How does a binder grip a surface that mixes oily side chains with charged and polar ones? The site here, on an Ig-like domain-containing protein from placental mammals (Eutheria), sets methionine, leucine, phenylalanine and tryptophan among glutamates, glutamines and basic residues. A nanobody (VHH) must cover nonpolar surface without leaving polar groups short of partners. All structures and effects described here are predictions from a model, and none has been checked by experiment.

Target sequence: MITEFLSLLCLGLSMGFEDEKKNETLTKPYLSALPSPVVEWGGNVTLRCQGHFQNVTFMLGKLQDSGYREEQRSAGHTAEFFLTNLEPKDSGTYFCAYKTMASQEWSEQSEHLQLEVTDDRGKHRAPPAGK

Starting nanobody: QVQLQESGGGLVQAGGSLRLSCAASEHIYSIMALGWFRQAPGKEREFVAAILVFDDSTYYADSVKGRFTISRDNAKRTQYLQMSSLKPEDTAVYYCAASESLAGPRLAERYVYWGQGTQVTVSS

This is the structural model for those sequences.
Amino acid sequence: MITEFLSLLCLGLSMGFEDEKKNETLTKPYLSALPSPVVEWGGNVTLRCQGHFQNVTFMLGKLQDSGYREEQRSAGHTAEFFLTNLEPKDSGTYFCAYKTMASQEWSEQSEHLQLEVTDDRGKHRAPPAGK
Amino acid sequence: QVQLQESGGGLVQAGGSLRLSCAASEHIYSIMALGWFRQAPGKEREFVAAILVFDDSTYYADSVKGRFTISRDNAKRTQYLQMSSLKPEDTAVYYCAASESLAGPRLAERYVYWGQGTQVTVSS
């Protein structure tokens, strides 16, 4: 009796609170770089986007290049974007988001991730001492 | 500071067409969404249309769907609202806006940059 009453009360409060349609925004995913957000020229990085739901479409975007876009359908909670043979021009601010099969709207974007591809290959090759 | 400037408003007869433009004074890399809102006298501001910067996905209020088209030209830092089959009920001040948020493109509170508005008047 008491437990059932408390359950009905909680459901009532939740239903009243959930009447606000504006609260349907999907929670932002987490974006990380593996193994590091700093990569040597010609190197590789994995950008991993971790969401909160299964069976979603993930996107990876870049602020400095609005034409840059990668998408990946994932059965799980995570998408991994493999970036290979990187050049300094691939540096920039990356973000990810997701949308469920039922939603036509994207989640909040992840916190922005700064990817740096260093332009120092030549600096490792030529100490002037041996000239 | 970024400024948005609307143009193209005016008086038009019912059934007519009008194209609104909104130009940004500078490029902002953090912008995720561009939108149009309107406010009629004595009414609350309402969502009209939005376009996402990264994939050009579009969103429309039900009242304008099929009649209005939002678009953008990134090179000119300009967004457009093409309005057709205009009705007297479309009479309002139209505001362009920009958001740094990918989510909630219909929600005015997500927009941080606003134009000063342009009057659209649709006569019978």

Residues are numbered sequentially along each chain, without an antibody numbering scheme. Each variant is made from and compared with the baseline, the best design so far.

What does p.Met32Gln do in the binder's CDR1? Predicted binding is essentially unchanged, and the baseline stays. Methionine rests against target Leu63, Phe95 and Gln109, whereas the polar glutamine only grazes them. Binder Glu100 also loses its backbone hydrogen bond to target Gln109, while binder Phe54 reaches target Glu71. The methionine contacts seem dispensable.

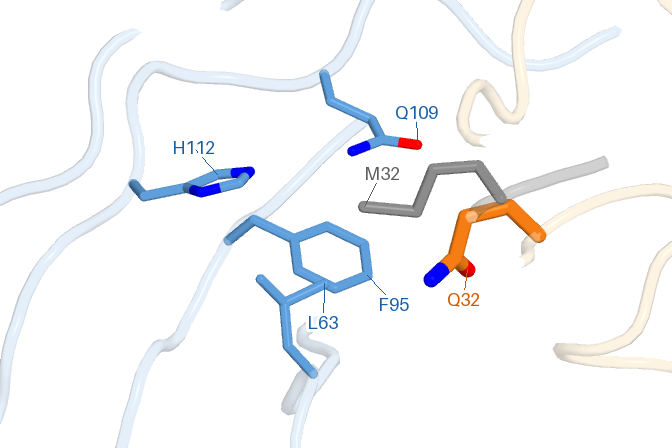
Position 32 in p.Met32Gln, with the old side chain in gray, the new one in orange, and target Leu63, Phe95, Gln109 and His112 in blue. Throughout, dashed lines are the polar contacts of just the one model drawn; the text follows the consensus of the predictions, so the two can differ.

How does a positive charge fare in CDR3, with p.Ser101Arg? Predicted affinity holds level, so serine is kept. Its hydrogen bond to target Glu108 becomes a salt bridge. Binder Arg110 already pairs with that glutamate, which may leave little for another charge to add.

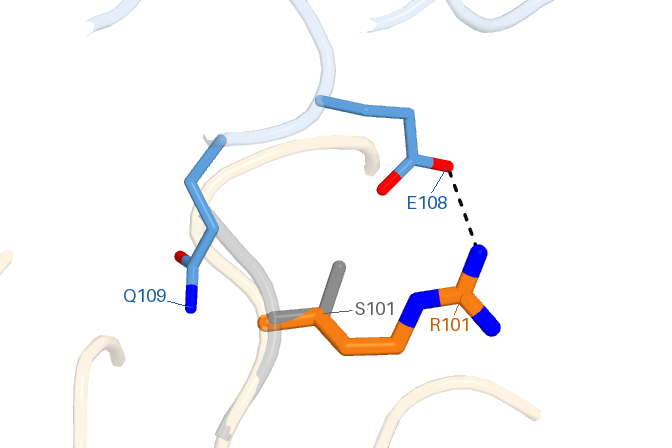
p.Ser101Arg beside target Glu108 and Gln109.

What follows from pairing p.Phe54Glu in CDR2 with p.Glu100Leu in CDR3? Predicted binding is sharply reduced, and neither is retained. In the baseline, Phe54 lies against target Met59, Arg69 and Trp106, and the Glu100 backbone bonds to target Gln109. The model cannot place the variant reliably. A carboxylate beside nonpolar groups is a plausible cost, but the two substitutions cannot be separated.

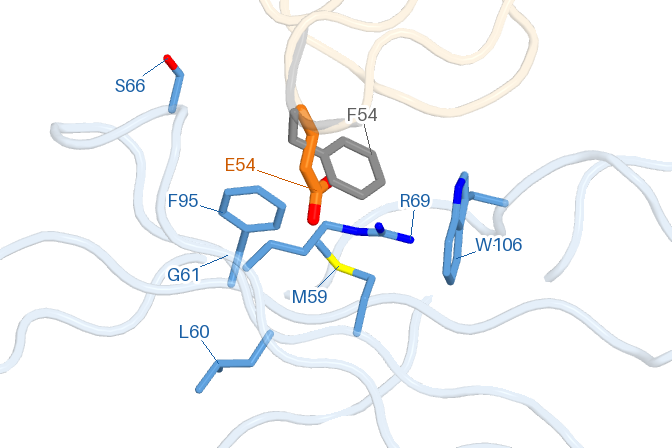
p.Phe54Glu laid onto the earlier pose, near target Met59, Arg69, Phe95 and Trp106.

What is the effect of p.Leu102Thr in CDR3? Predicted affinity falls, and leucine stays. Leucine contacts target Trp106 and Gln109 and makes a backbone hydrogen bond to the latter. Threonine still touches Gln109 and bonds to the target backbone at Ser107 and Gln109, but gives up the tryptophan. Those polar bonds apparently do not replace the nonpolar contact.

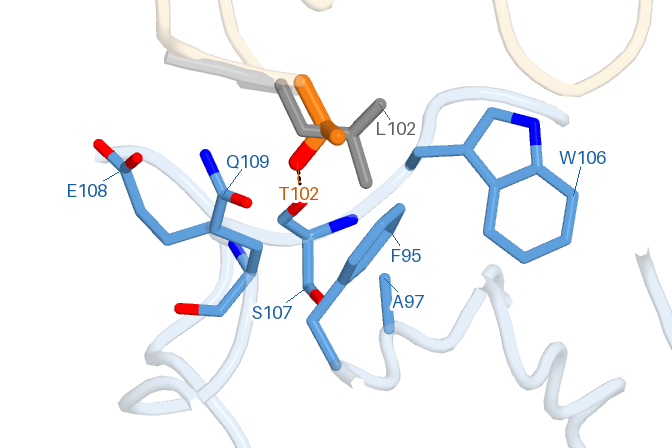
p.Leu102Thr among target Trp106, Ser107, Glu108 and Gln109.

How do p.Tyr29Leu in CDR1 and p.Leu102Ser behave together? The pair underperforms in silico by a wide margin and is dropped. No dependable binding geometry emerges to compare with Tyr29 against target Leu63 and Gln64, or Leu102 against target Trp106 and Gln109. The threonine result casts suspicion on the small, polar serine, though neither substitution is tested alone.

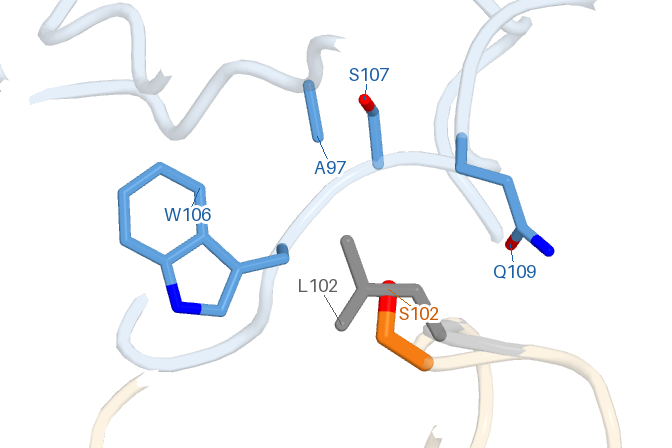
p.Leu102Ser laid onto the earlier pose, near target Ala97, Trp106, Ser107 and Gln109.

What happens with p.Phe54Met? Predicted binding is about the same, leaving the baseline in place. Methionine keeps the ring's contacts with target Met59, Arg69 and Trp106, and adds target Phe95 and a backbone hydrogen bond to Arg69. Meanwhile binder Met32 slips off target Leu63 and Gln109, perhaps offsetting the gain. A flexible nonpolar chain seems an adequate stand-in for this ring.

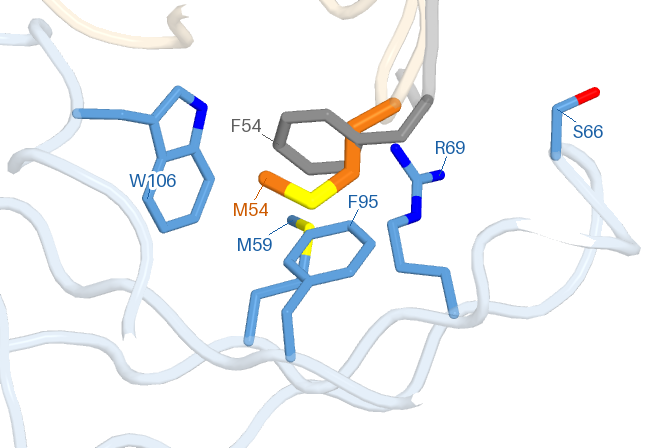
p.Phe54Met among target Met59, Arg69, Phe95 and Trp106.

Where does p.Leu52Tyr in CDR2 lead? Predicted binding is reduced, and the variant is set aside. Leucine only brushes target Trp106, and tyrosine makes fuller contact. However, binder Leu102 loses that same tryptophan, and binder Met32 loses target Leu63. The larger ring may win its contact at its neighbours' expense.

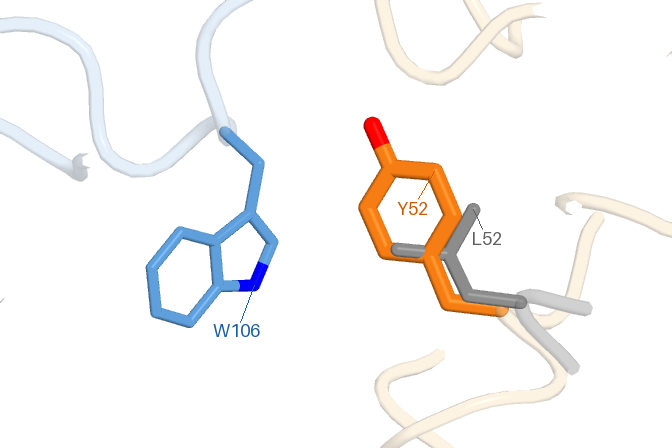
p.Leu52Tyr next to target Trp106.

What comes of removing a side chain, as in p.Tyr29Gly? Predicted affinity hardly moves, and the baseline is retained. Glycine keeps only a trace of the tyrosine's contact with target Leu63 and Gln64, and binder Met32 leaves target Leu63 and Gln109. This suggests that the aromatic ring contributes little on balance.

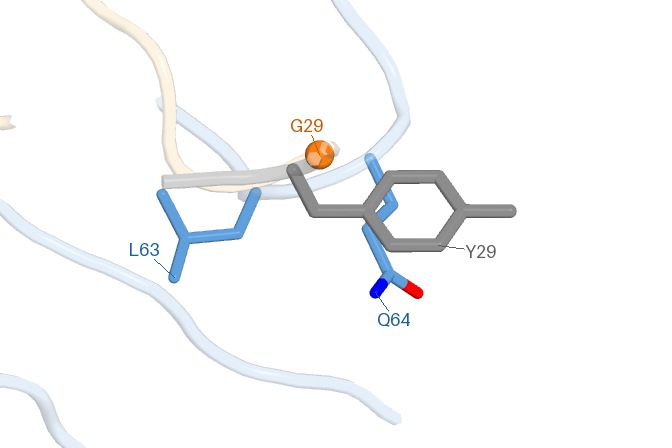
p.Tyr29Gly beside target Leu63 and Gln64.

What about the neighbouring substitutions p.Tyr29Ile and p.Ser30Thr? Predicted affinity rises, and both enter the baseline. Isoleucine meets target Leu63 and Gln64 as tyrosine does, and threonine, like serine, only skims Leu63. The contacts therefore do not explain the gain. Both new residues branch at the beta carbon and might steady CDR1, but neither can take the credit alone.

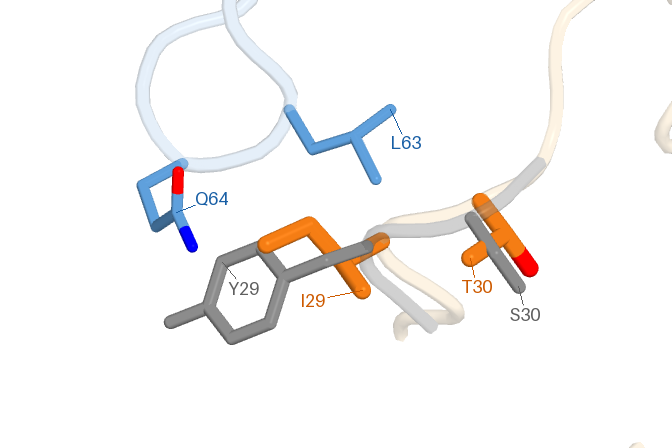
p.Tyr29Ile and p.Ser30Thr near target Leu63 and Gln64.

How does the site respond to p.Leu102Trp? Predicted affinity falls steeply, so leucine remains. The model finds no convincing arrangement for the complex. An indole is much larger than leucine, and it may not fit against target Trp106 while the binder backbone stays within bonding distance of target Gln109.

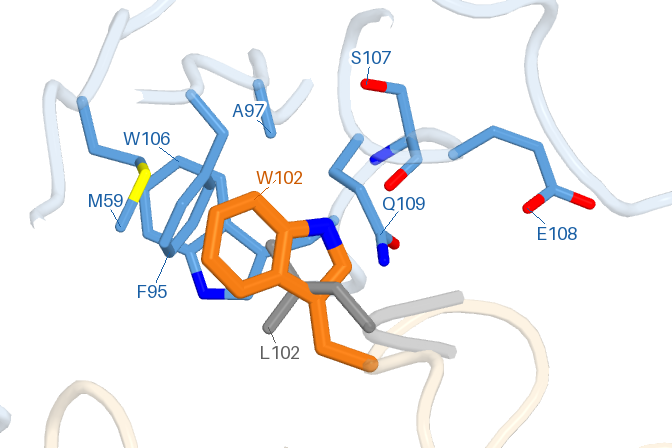
p.Leu102Trp laid onto the earlier pose, among target Met59, Phe95, Ala97, Trp106 and Gln109.

What results from combining p.Leu52Phe with p.Glu100Asp? Predicted binding is greatly reduced, and both are discarded. Leu52 sits against target Trp106 in this baseline, and phenylalanine does too. Aspartate preserves the backbone hydrogen bond to target Gln109, while binder Arg110 loses its bond to target Thr25. So little change hardly explains the drop. A ring at 52 echoes the tyrosine variant, but aspartate could also be responsible.

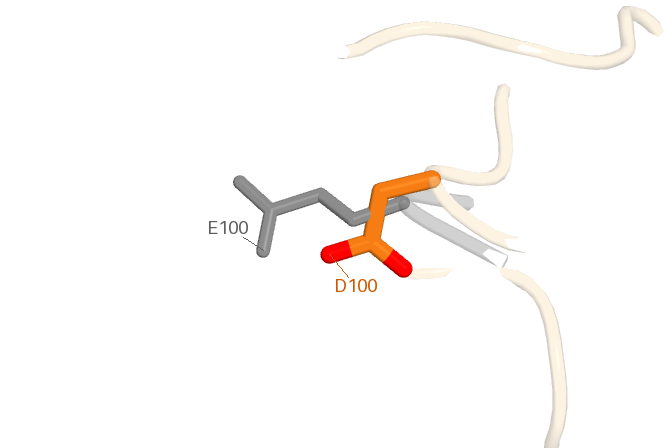
p.Glu100Asp, with no target residue close enough to be drawn.

What difference does the isomer swap p.Leu52Ile make? The variant outperforms the baseline in silico and replaces it. Both side chains contact target Trp106, and binder Phe54 now also reaches target Leu63. With size and polarity the same, the benefit probably comes from shape: branching nearer the backbone may position CDR2 more favorably.

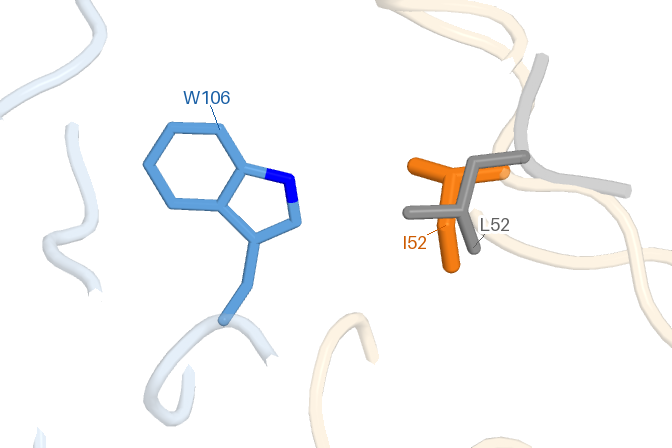
p.Leu52Ile against target Trp106.

How does p.Ile52Ser compare? Predicted affinity falls, and isoleucine is kept. Serine scarcely reaches target Trp106, and binder Phe54 shifts from target Leu63 and Ser66 toward Met59, Gly61 and Arg69. Binder Asp55 is no longer close to the like charge of target Glu71, but that relief seems insufficient. Position 52 appears to suit a medium-sized aliphatic group.

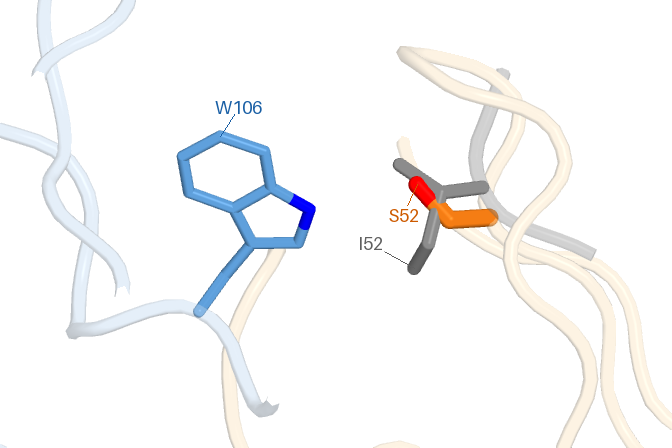
p.Ile52Ser near target Trp106.

What does p.Leu102Phe bring? Predicted binding is strongly reduced, and the baseline stands. The ring retains target Trp106 and Gln109 and adds Met59, Phe95 and Ala97, but the backbone hydrogen bond to Gln109 disappears. Binder Met32 also loses target Gln109, and binder Phe54 trades target Leu63 and Ser66 for Met59 and Arg69. The extra bulk may push the loop out of register, so wider contact need not mean better fit.

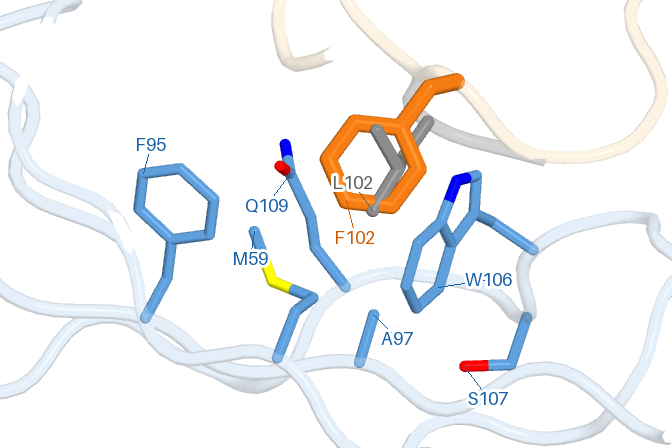
p.Leu102Phe among target Met59, Phe95, Ala97, Trp106 and Gln109.

And p.Leu102Lys? It underperforms badly in silico and is not carried forward. The model offers no trustworthy placement, so new contacts cannot be read. Lysine would bring a charge into leucine's spot beside target Trp106, near Met59 and Phe95, where shedding water is likely to be costly.

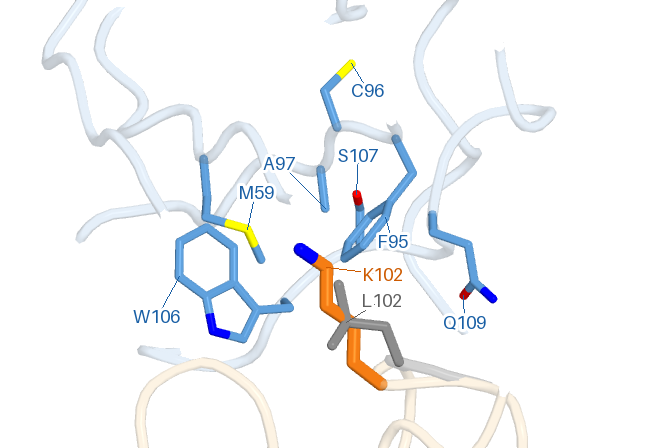
p.Leu102Lys laid onto the earlier pose, near target Met59, Phe95, Trp106 and Gln109.

What does the adjacent substitution p.Ala103Pro do? Predicted affinity falls a long way, and alanine stays. Alanine touches target Thr25, Ser107 and Glu108, while proline misses Thr25. Further off, binder Tyr59 loses target Glu105, and binder Phe54 exchanges target Leu63 for Met59. Proline restricts the backbone and lacks an amide hydrogen, so it may reshape CDR3 enough to shift the whole binder.

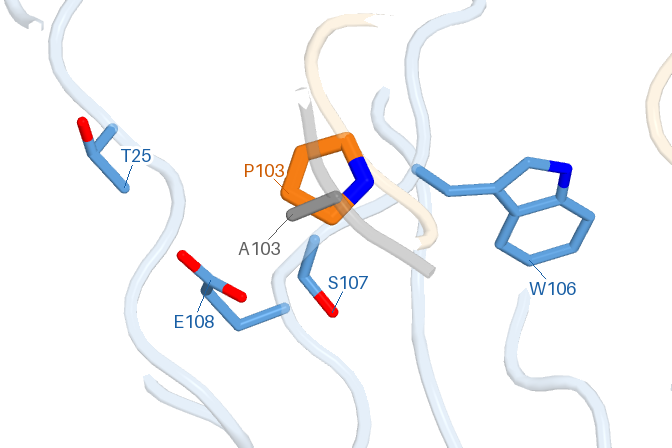
p.Ala103Pro beside target Thr25, Trp106, Ser107 and Glu108.

What changes when p.Phe54Tyr adds a hydroxyl? Predicted binding is improved, and this variant becomes the baseline. Phenylalanine here contacts target Leu63, Ser66 and Phe95, with a backbone hydrogen bond to Arg69. Tyrosine keeps all but Leu63, adds target Met59, Gly61 and Lys62, and hydrogen-bonds to the Lys62 backbone. Binder Leu102 also gains target Met59. The hydroxyl plausibly anchors the ring while preserving the nonpolar surface that phenylalanine and methionine both offer.

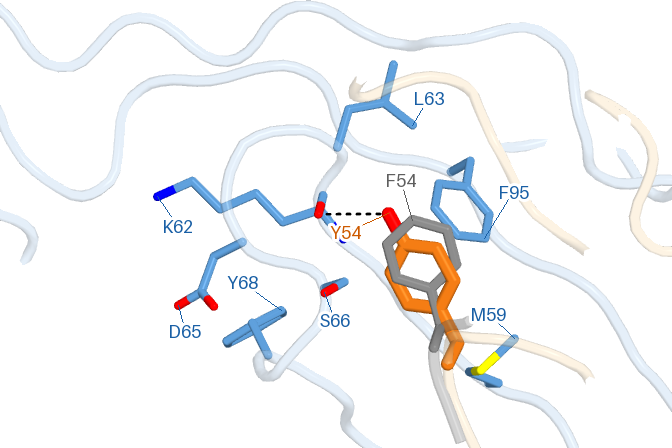
p.Phe54Tyr among target Met59, Lys62, Leu63, Ser66 and Phe95.

What is the consequence of p.Ser101Gly? Predicted affinity falls, so serine is retained. The hydrogen bond to target Glu108 goes, and glycine makes only glancing contact with target Gln109. Binder Ile52, Leu102 and Arg110 also lose their hold on target Trp106, Met59 and Thr25, respectively. Serine and arginine both engage Glu108, suggesting that this link matters, although glycine may also loosen the loop.

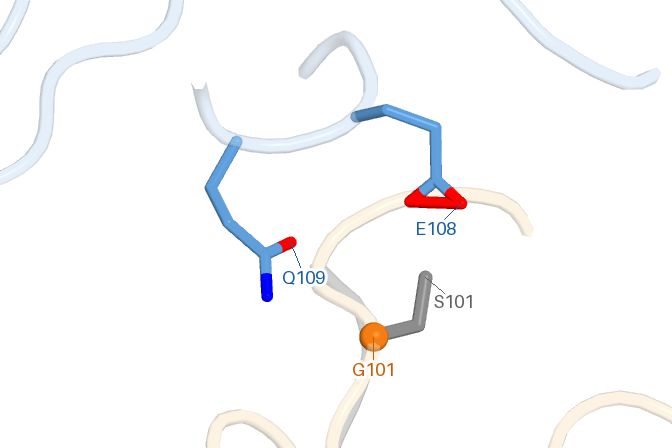
p.Ser101Gly near target Glu108 and Gln109.

The best design overall carries p.Tyr29Ile, p.Ser30Thr, p.Leu52Ile and p.Phe54Tyr. It far outperforms the starting nanobody in silico, and its interface is modelled with confidence.

Final nanobody: QVQLQESGGGLVQAGGSLRLSCAASEHIITIMALGWFRQAPGKEREFVAAIIVYDDSTYYADSVKGRFTISRDNAKRTQYLQMSSLKPEDTAVYYCAASESLAGPRLAERYVYWGQGTQVTVSS

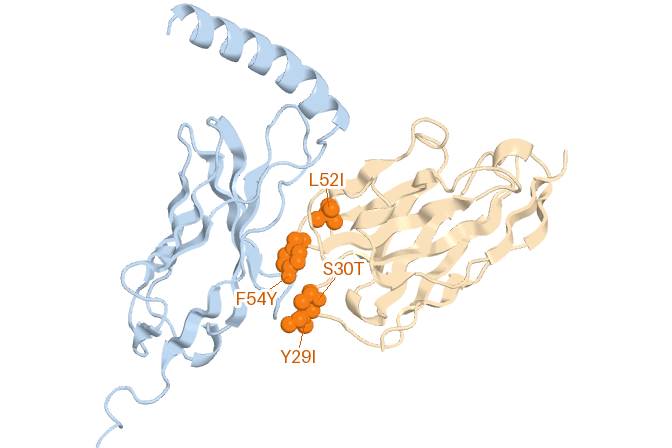
The whole final complex, with the target in pale blue, the binder in pale orange, and side chains that differ from the start as orange spheres.

What, then, does this target want from a binder? The predictions favor closely fitted nonpolar side chains on the patch formed by target Met59, Phe95 and Trp106. Binder position 102 is the most demanding of those explored: leucine covers the patch while its backbone bonds to target Gln109, and every smaller, aromatic or charged replacement fares worse. Isoleucine is favored at binder position 52, against target Trp106. At 54 the preference is tyrosine, which combines a nonpolar ring with a hydrogen bond to the target's Lys62 backbone.

Around this core, the predictions favor a hydrogen-bond donor at binder position 101 for target Glu108, and alanine over proline at 103. Binder Arg106 and Arg110 pair with target Glu105 and Glu108, and binder Asp55 with target Lys99, although these residues are never varied. CDR1 is more forgiving, with Ile29 and Thr30 favored as a pair near target Leu63.

The modelled results argue against replacing Leu102, putting a ring or serine at 52, and using glycine at 101 or proline at 103. Glutamate at 54 and changes at 100 are suspect, but appear only in paired substitutions. Above all, the predictions disfavor bulk that gains contacts for one residue while displacing those of its neighbours.